A tyrosine on a beta strand of the target, a CENP-V/GFA domain-containing protein from Alphaproteobacteria, marks the site considered here. With nearby valine and leucine side chains it forms a hydrophobic patch bordered by arginines. The binder is a 74-residue minibinder that meets this surface mainly through its sixth strand.

Target sequence: MSKAKTRHTGGCGCGAIRYRIDEAPLSSGICHCQTCRKVASAPTLPFVTFPVRTLVYEQGAPRAFASSKGVVRTFCGSCGSPLGYQNDADPGLIDIMTVSLDEPDEYHPTFHVWTSEKVSWDVICDNLPAHPKSRP

Starting binder sequence: DKKYYVIELGDYDFILYFDGDKVEIKPKDPPDDGLSVTVKARKYDGYYRVFVILKEKNNEDEYLMPIREDVLKE

Backbone model:
């Protein structure tokens, strides 16, 4: 059994942004929605949900844009790496892009969301719950 | 009294000042002509959600970050 660790670190591809999170993750999933695919220029966008109150940017500050009403996405202004997602409906939470974390293998996804928008050639080969839209 | 946090946004350093629910932002050095910065912030338990708009003559960038109360300087 993996133990709950309370310090998580990560950053962007160019090193301009470094962050730390001082609390265990709340969930880990994979999003297949069109917005996530375009923001990442990738077939999926894996994410880890943390309490936002423990997030510290130790180096740099992320740029932000509103991707829809009440949703802000953050990224590195130097290299474009997507880093975070926040929704006003869940103001105490932040989704951190899993592969921006320094040890991404430690964050096993437990579900898929928005599989109704999945690209057809990106085949899901796991037995995880797959939700056509958001998780209930 | 007021607490502060130094932050780099784009090519500029800024100082955020925190006084209870009020947050202000000022350039660390005198700004170039055409530089405009605004801040919106909301206080939560133990941190501020800080949103900054940095506007230059032909450019506008937005920044969003949490800033924990325990990293603020006096």
């Amino acid at each position: 059994m993996s133990k709950a660790k309370t310090r998580h670190t990560g950053g962007c591809g160019c090193g301009a942004i470094r962050y730390r999170i001082d609390e265990a993750p709340l969930s880990s999933g994979i999003c297949h929605c069109q917005t996530c695919r375009k923001v990442a220029s990738a077939p999926t966008l894996p994410f880890v949900t943390f309490p936002v109150r423990t997030l510290v940017y130790e180096q740099g500050a992320p740029r932000a844009f509103a991707s829809s009403k009440g949703v802000v996405r953050t990224f590195c202004g130097s290299c474009g790496s997507p880093l975070g997602y926040q929704n006003d409906a869940d103001p105490g939470l932040i989704d951190i892009m899993t592969v921006s974390l320094d040890e991404p293998d430690e964050y096993h996804p437990t579900f898929h969301v928005w599989t109704s928008e999945k690209v057809s050639w990106d085949v899901i080969c796991d037995n995880l719950p797959a939700h056509p839209k958001s998780r209930p | 009294d007021k607490k502060y946090y130094v932050i780099e946004l784009g090519d500029y350093d800024f100082i955020l000042y925190f006084d209870g629910d009020k947050v202000e932002i000022k350039p660390k050095d005198p700004p170039d002509d055409g530089l405009s910065v605004t801040v919106k912030a909301r206080k939560y338990d133990g941190y501020y959600r800080v949103f900054v708009i940095l506007k230059e003559k032909n450019n506008e960038d937005e920044y969003l970050m949490p800033i924990r109360e325990d990293v603020l300087k006096e």

All structures and binding effects here are computed, not measured. Each design is made from, and compared with, the best so far, called the incumbent.

## Design 1: Glu62 and Pro66

Were the binder to change glutamate 62 to aspartate and proline 66 to leucine, the predicted result would be a large loss of binding. In the incumbent's sixth strand, Glu62 makes a backbone hydrogen bond with target Ala64, and Pro66 rests against target Val52, Leu55 and Tyr57. The variant has no reliable bound structure. Leucine may fit the patch poorly, or aspartate may weaken the strand.

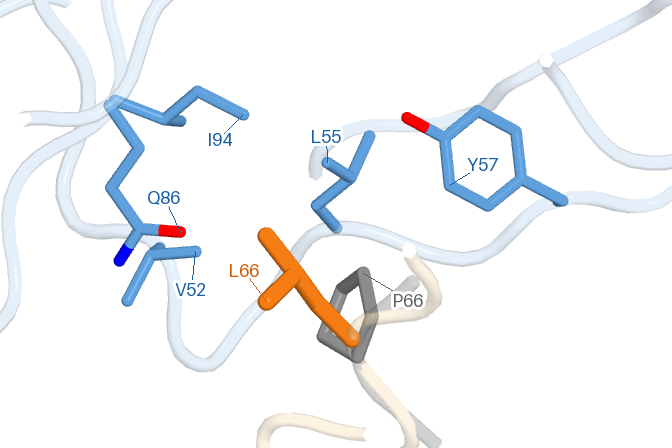
Proline 66 to leucine near target Val52, Leu55 and Tyr57, with the old side chain gray, the new one orange and target residues blue. Dashes in these pictures mark polar contacts in a single prediction; only those that persist from model to model count as bonds in the text.

## Design 2: Met65

Changing methionine 65 to tyrosine gives a large loss in computed affinity. Binder Met65 lies against target Tyr57, and after the edit the binder cannot be placed with confidence. A rigid ring probably cannot settle where the flexible methionine does.

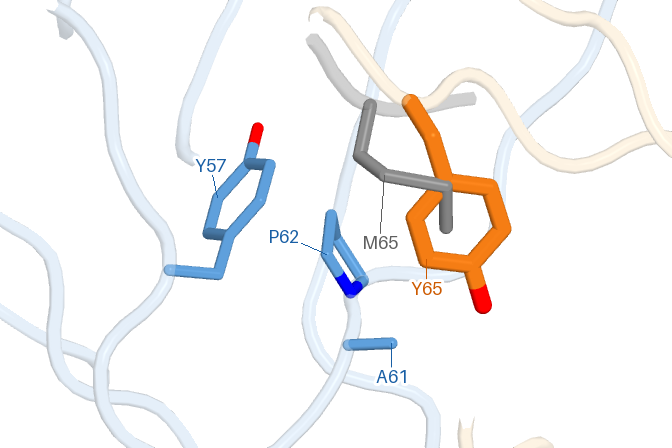
Methionine 65 to tyrosine, with target Tyr57, Ala61 and Pro62.

## Design 3: Asp61 and Leu64

Checked in silico, aspartate 61 to serine with leucine 64 to glutamate looks like a severe downgrade. Binder Asp61 forms a salt bridge with target Arg63, and binder Leu64 sits against target Val72. The variant, whose placement is uncertain, both gives up the charge pair and puts an acid at a hydrophobic contact. Either could hurt.

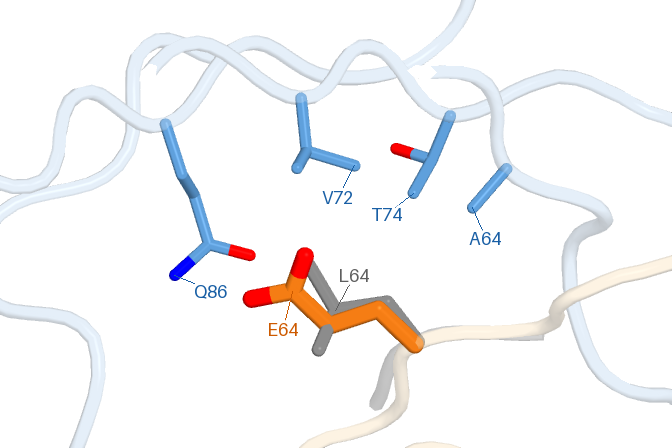
Leucine 64 to glutamate, overlaid on the earlier design's pose, with target Ala64, Val72, Thr74 and Gln86.

## Design 4: Tyr44

Were the binder to change tyrosine 44 to asparagine, binding would be expected to weaken. Tyr44, on the fourth strand, only grazes target Pro91, and asparagine makes no lasting contact. Binder Arg68 meanwhile gains contact with target Arg53 and Thr54, so the contacts do not readily explain the loss.

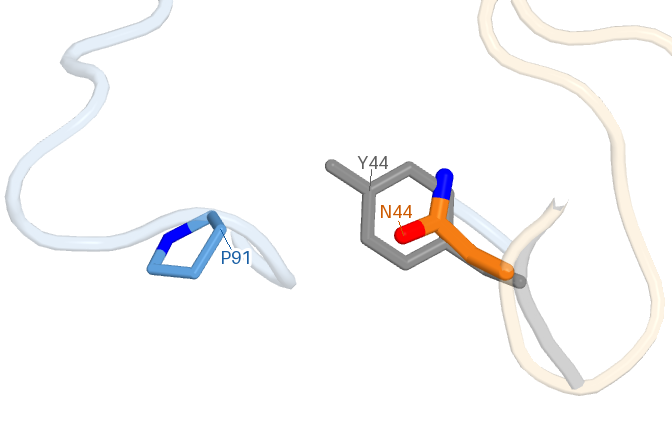
Tyrosine 44 to asparagine, with target Pro91.

## Design 5: Glu62

Changing glutamate 62 to serine leaves predicted affinity about the same. Serine keeps the backbone hydrogen bond to target Ala64 and also nestles against it, while binder Ile7 and Tyr63 lose touch with target Ala61 and Pro62, respectively. A bond between backbones needs no particular side chain, which may explain the tolerance. The starting design remains the incumbent.

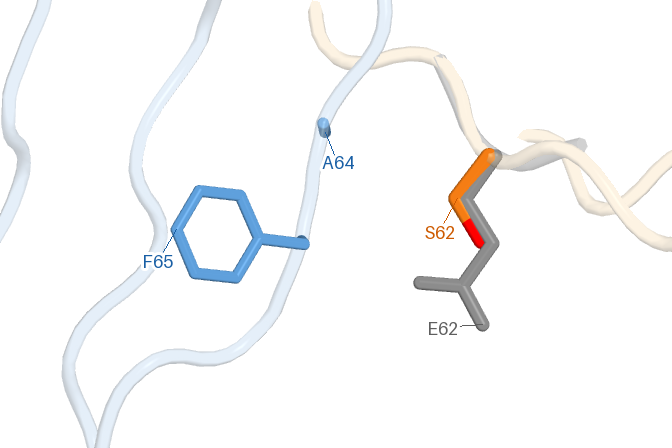
Glutamate 62 to serine, with target Ala64 and Phe65.

## Design 6: Arg49

In the model, arginine 49 to methionine looks like an upgrade. Arg49, on the fifth strand, merely brushes target Val72, Gln86 and Asp88, whereas methionine leans on target Val52. An uncharged, flexible chain plausibly suits the edge of the hydrophobic patch better. This design becomes the incumbent.

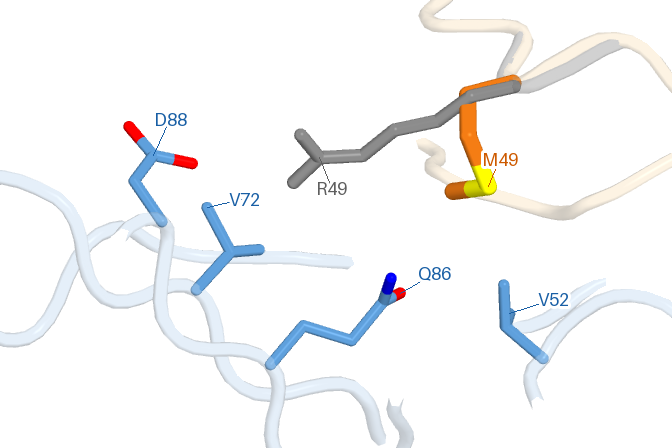
Arginine 49 to methionine, with target Val52, Val72, Gln86 and Asp88.

## Design 7: Glu8 and Tyr63

Were the binder to change glutamate 8 to phenylalanine and tyrosine 63 to leucine, predicted binding would fall sharply. Glu8, on the first strand, skims target Ala61, while binder Tyr63 covers target Ala61, Pro62 and Arg63. No dependable complex emerges for the variant. Losing that broad ring, adding bulk at position 8, or both could be responsible.

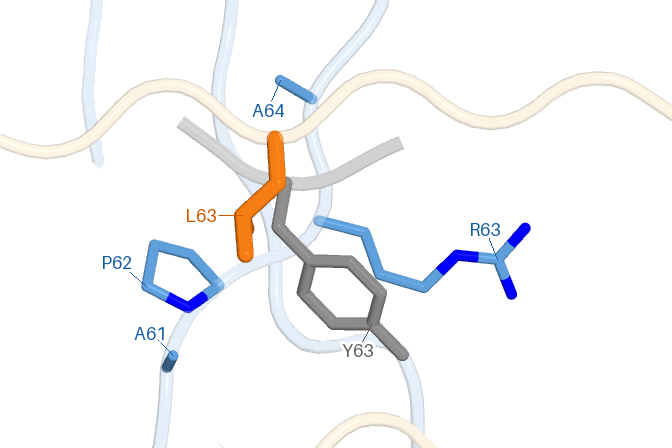
Tyrosine 63 to leucine, with target Ala61, Pro62, Arg63 and Ala64.

## Design 8: Asp61 and Val71

Combining aspartate 61 to glutamate with valine 71 to leucine gives a gain in computed affinity. The longer acid keeps the salt bridge to target Arg63. In a binder loop, Leu71 reaches target Val56, where valine had no stable contact. The added hydrophobic contact is an appealing explanation, but neither edit is tested alone. Both pass into the new incumbent, alongside Met49.

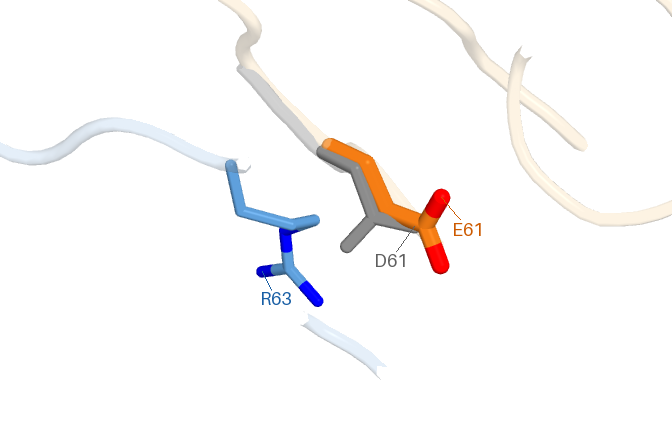
Aspartate 61 to glutamate, with target Arg63.

## Design 9: Glu8 and Glu62

Checked in silico, glutamate 8 to leucine with glutamate 62 to glutamine looks like a wash. Binder position 8 still only skims target Ala61, and Gln62 preserves the backbone bond to target Ala64. Little changes at the interface, and neither edit is kept.

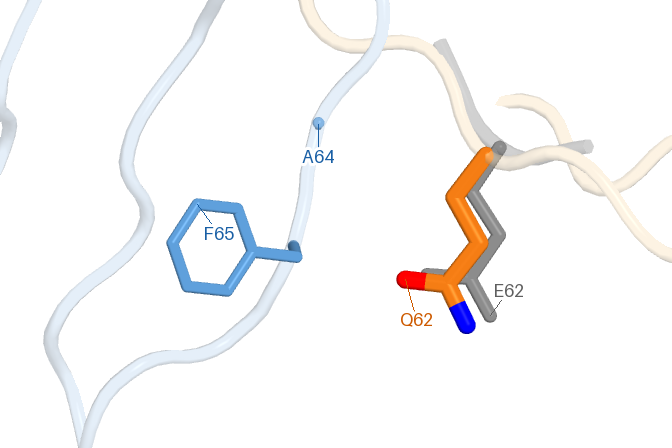
Glutamate 62 to glutamine, with target Ala64 and Phe65.

## Design 10: Glu56

Were the binder to change glutamate 56 to glutamine, predicted binding would stay about level. Neither side chain at this fifth-strand position holds a contact with the target, so the charge probably matters little. The incumbent stands.

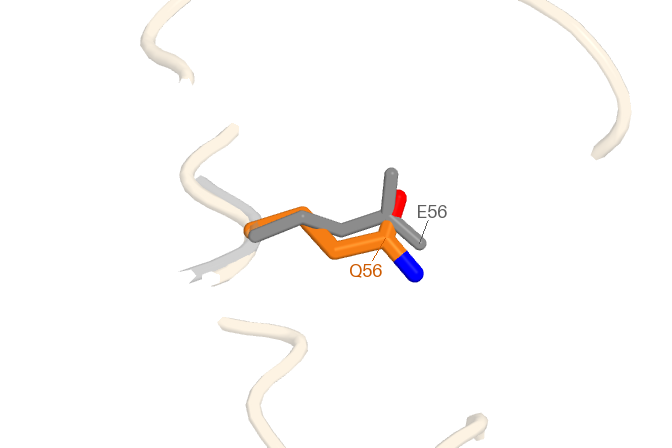
Glutamate 56 to glutamine, with no target residue near enough to draw.

## Design 11: Glu61

Changing glutamate 61 to glutamine leaves modelled affinity essentially unchanged. Glutamine still lies along target Arg63 but cannot form the salt bridge. This suggests that the charge pair adds little, as is common for salt bridges exposed to water. The incumbent keeps Glu61.

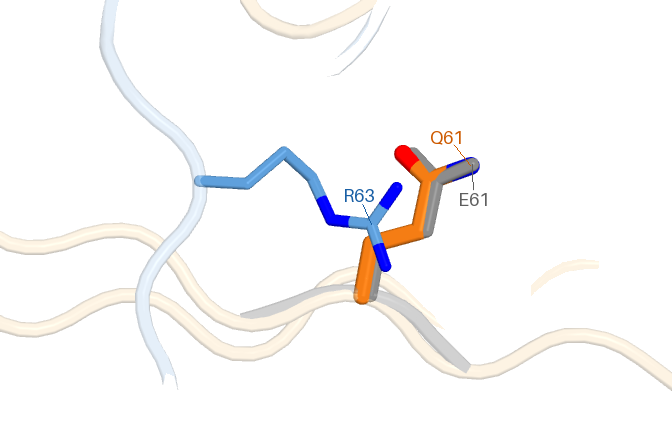
Glutamate 61 to glutamine, with target Arg63.

## Design 12: Tyr47 and Pro66

In the model, tyrosine 47 to methionine with proline 66 to glutamate looks like a major downgrade. Tyr47, on the fifth strand, presses on target Val52 and Arg53, beside the patch that binder Pro66 covers. The variant finds no convincing placement. Burying an acid against that patch would be costly, though the lost ring may also matter.

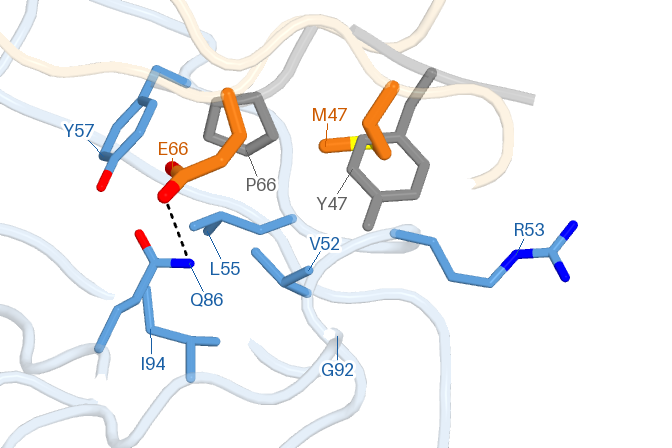
Proline 66 to glutamate and tyrosine 47 to methionine, with target Val52, Arg53, Leu55 and Tyr57.

## Design 13: Glu62 and Pro66

Were the binder to change glutamate 62 to glutamine and proline 66 to lysine, the expected result would be a large loss of binding. There is no trustworthy complex to inspect. Since Gln62 keeps its bond to target Ala64 in design 9, suspicion falls on position 66. Proline's compact ring may fit target Val52, Leu55 and Tyr57, and constrain the binder's backbone, in ways that leucine, glutamate and lysine cannot.

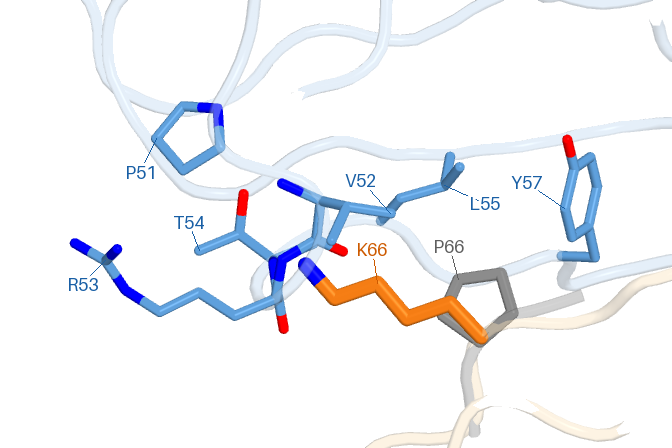
Proline 66 to lysine, overlaid on the earlier design's pose, with target Val52, Arg53, Leu55 and Tyr57.

## Design 14: Met49 and Leu71

Combining methionine 49 to leucine with leucine 71 to lysine gives a loss in predicted affinity. In this incumbent Met49 lightly touches target Val52 and Gln86, and leucine reaches only the latter. Binder Lys71 gives up target Val56 and sits near target Arg20. Lost packing and repulsion between positive charges could outweigh a new contact between binder Glu62 and target Ala64.

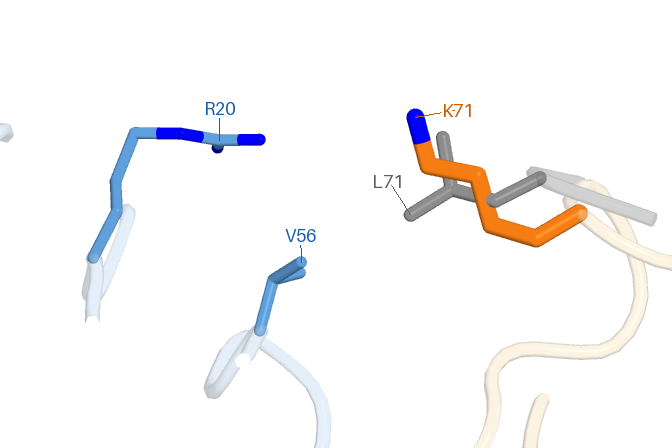
Leucine 71 to lysine, with target Arg20 and Val56.

## Design 15: Leu9 and Tyr63

Checked in silico, leucine 9 to tyrosine with tyrosine 63 to leucine comes out about even. Binder Leu63 keeps target Arg63 but releases Ala61 and Pro62. On the first strand, where Leu9 only grazed target Ala61, Tyr9 lies against both it and Arg63. Binder Leu64 also gains a backbone hydrogen bond to target Pro62. The new ring may compensate for the old one, but the incumbent stays.

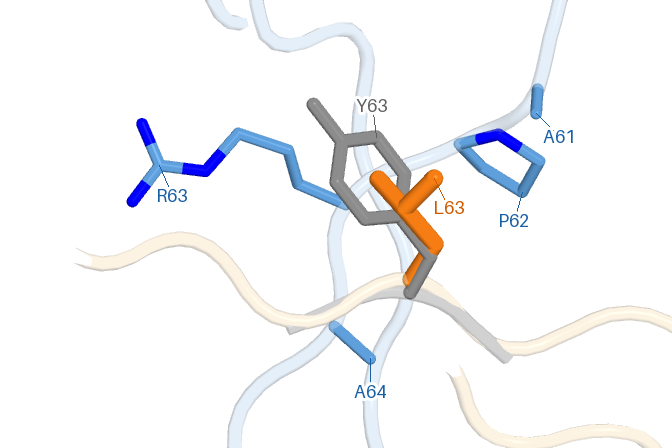
Tyrosine 63 to leucine, with target Ala61, Pro62, Arg63 and Ala64.

## Design 16: Glu62 and Tyr63

Were the binder to change glutamate 62 to aspartate and tyrosine 63 to leucine, modelled binding would drop steeply. Both positions keep their contacts, and binder Glu60 and Leu64 add backbone hydrogen bonds to target Arg63 and Pro62, respectively. Binder Glu61 loses its salt bridge, but design 11 tolerates that, so the contacts do not explain the drop. Aspartate's poor fit to strands and the unreplaced ring are both candidates.

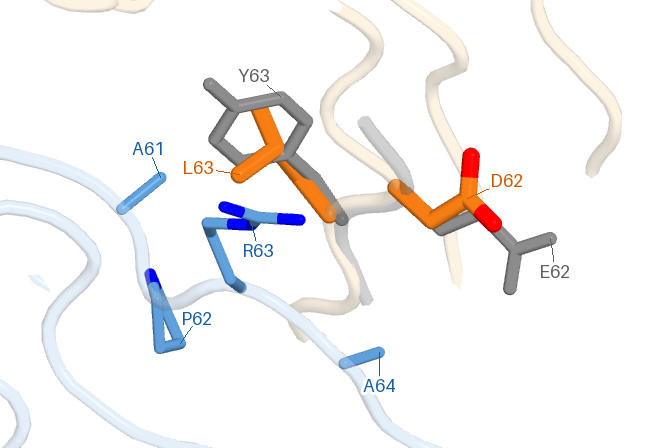
Tyrosine 63 to leucine and glutamate 62 to aspartate, with target Ala61, Pro62, Arg63 and Ala64.

## Design 17: Glu61 and Leu71

Combining glutamate 61 to arginine with leucine 71 to alanine lowers computed affinity. Binder Arg61 still touches target Arg63, but a like charge replaces the salt bridge, and binder Ala71 falls short of target Val56. Either edit may contribute.

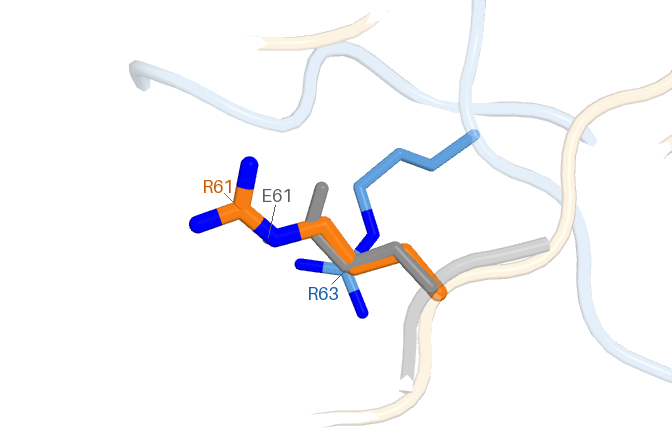
Glutamate 61 to arginine, with target Arg63.

## What the predictions favor

The best overall is design 8, which carries arginine 49 to methionine, aspartate 61 to glutamate and valine 71 to leucine. It is predicted to bind far better than the start, with a confidently modelled interface.

Final binder sequence: DKKYYVIELGDYDFILYFDGDKVEIKPKDPPDDGLSVTVKARKYDGYYMVFVILKEKNNEEEYLMPIREDLLKE

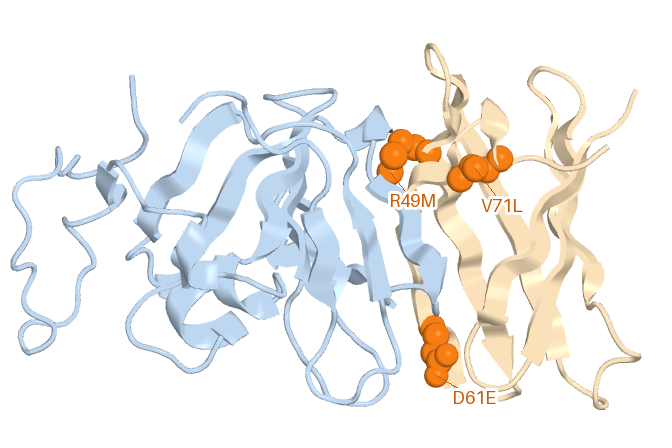
The final complex, with the target pale blue, the binder pale orange and side chains that differ from the start as orange spheres.

The predictions favor a binder strand that pairs with the backbone of target Ala64 and presents well-fitted hydrophobic side chains: Tyr63 over target Ala61 to Arg63, Leu64 on target Val72, Met65 on target Tyr57 and Ala61, and Pro66 on target Val52, Leu55 and Tyr57. Around this core, binder Tyr47 meets target Val52 and Arg53, and binder Arg68 pairs with target Asp22. Methionine is preferred to arginine at binder position 49, and leucine at 71 extends the interface to target Val56.

There is latitude at binder position 61, which accepts glutamate or glutamine, and at 62, which accepts glutamate, serine or glutamine. The predictions argue against tyrosine at 65 and asparagine at 44. Less certainly, because these edits come in pairs, they also disfavor replacing Pro66, removing Tyr63 without a ring nearby, and placing arginine at 61, aspartate at 62, glutamate at 64, or lysine or alanine at 71.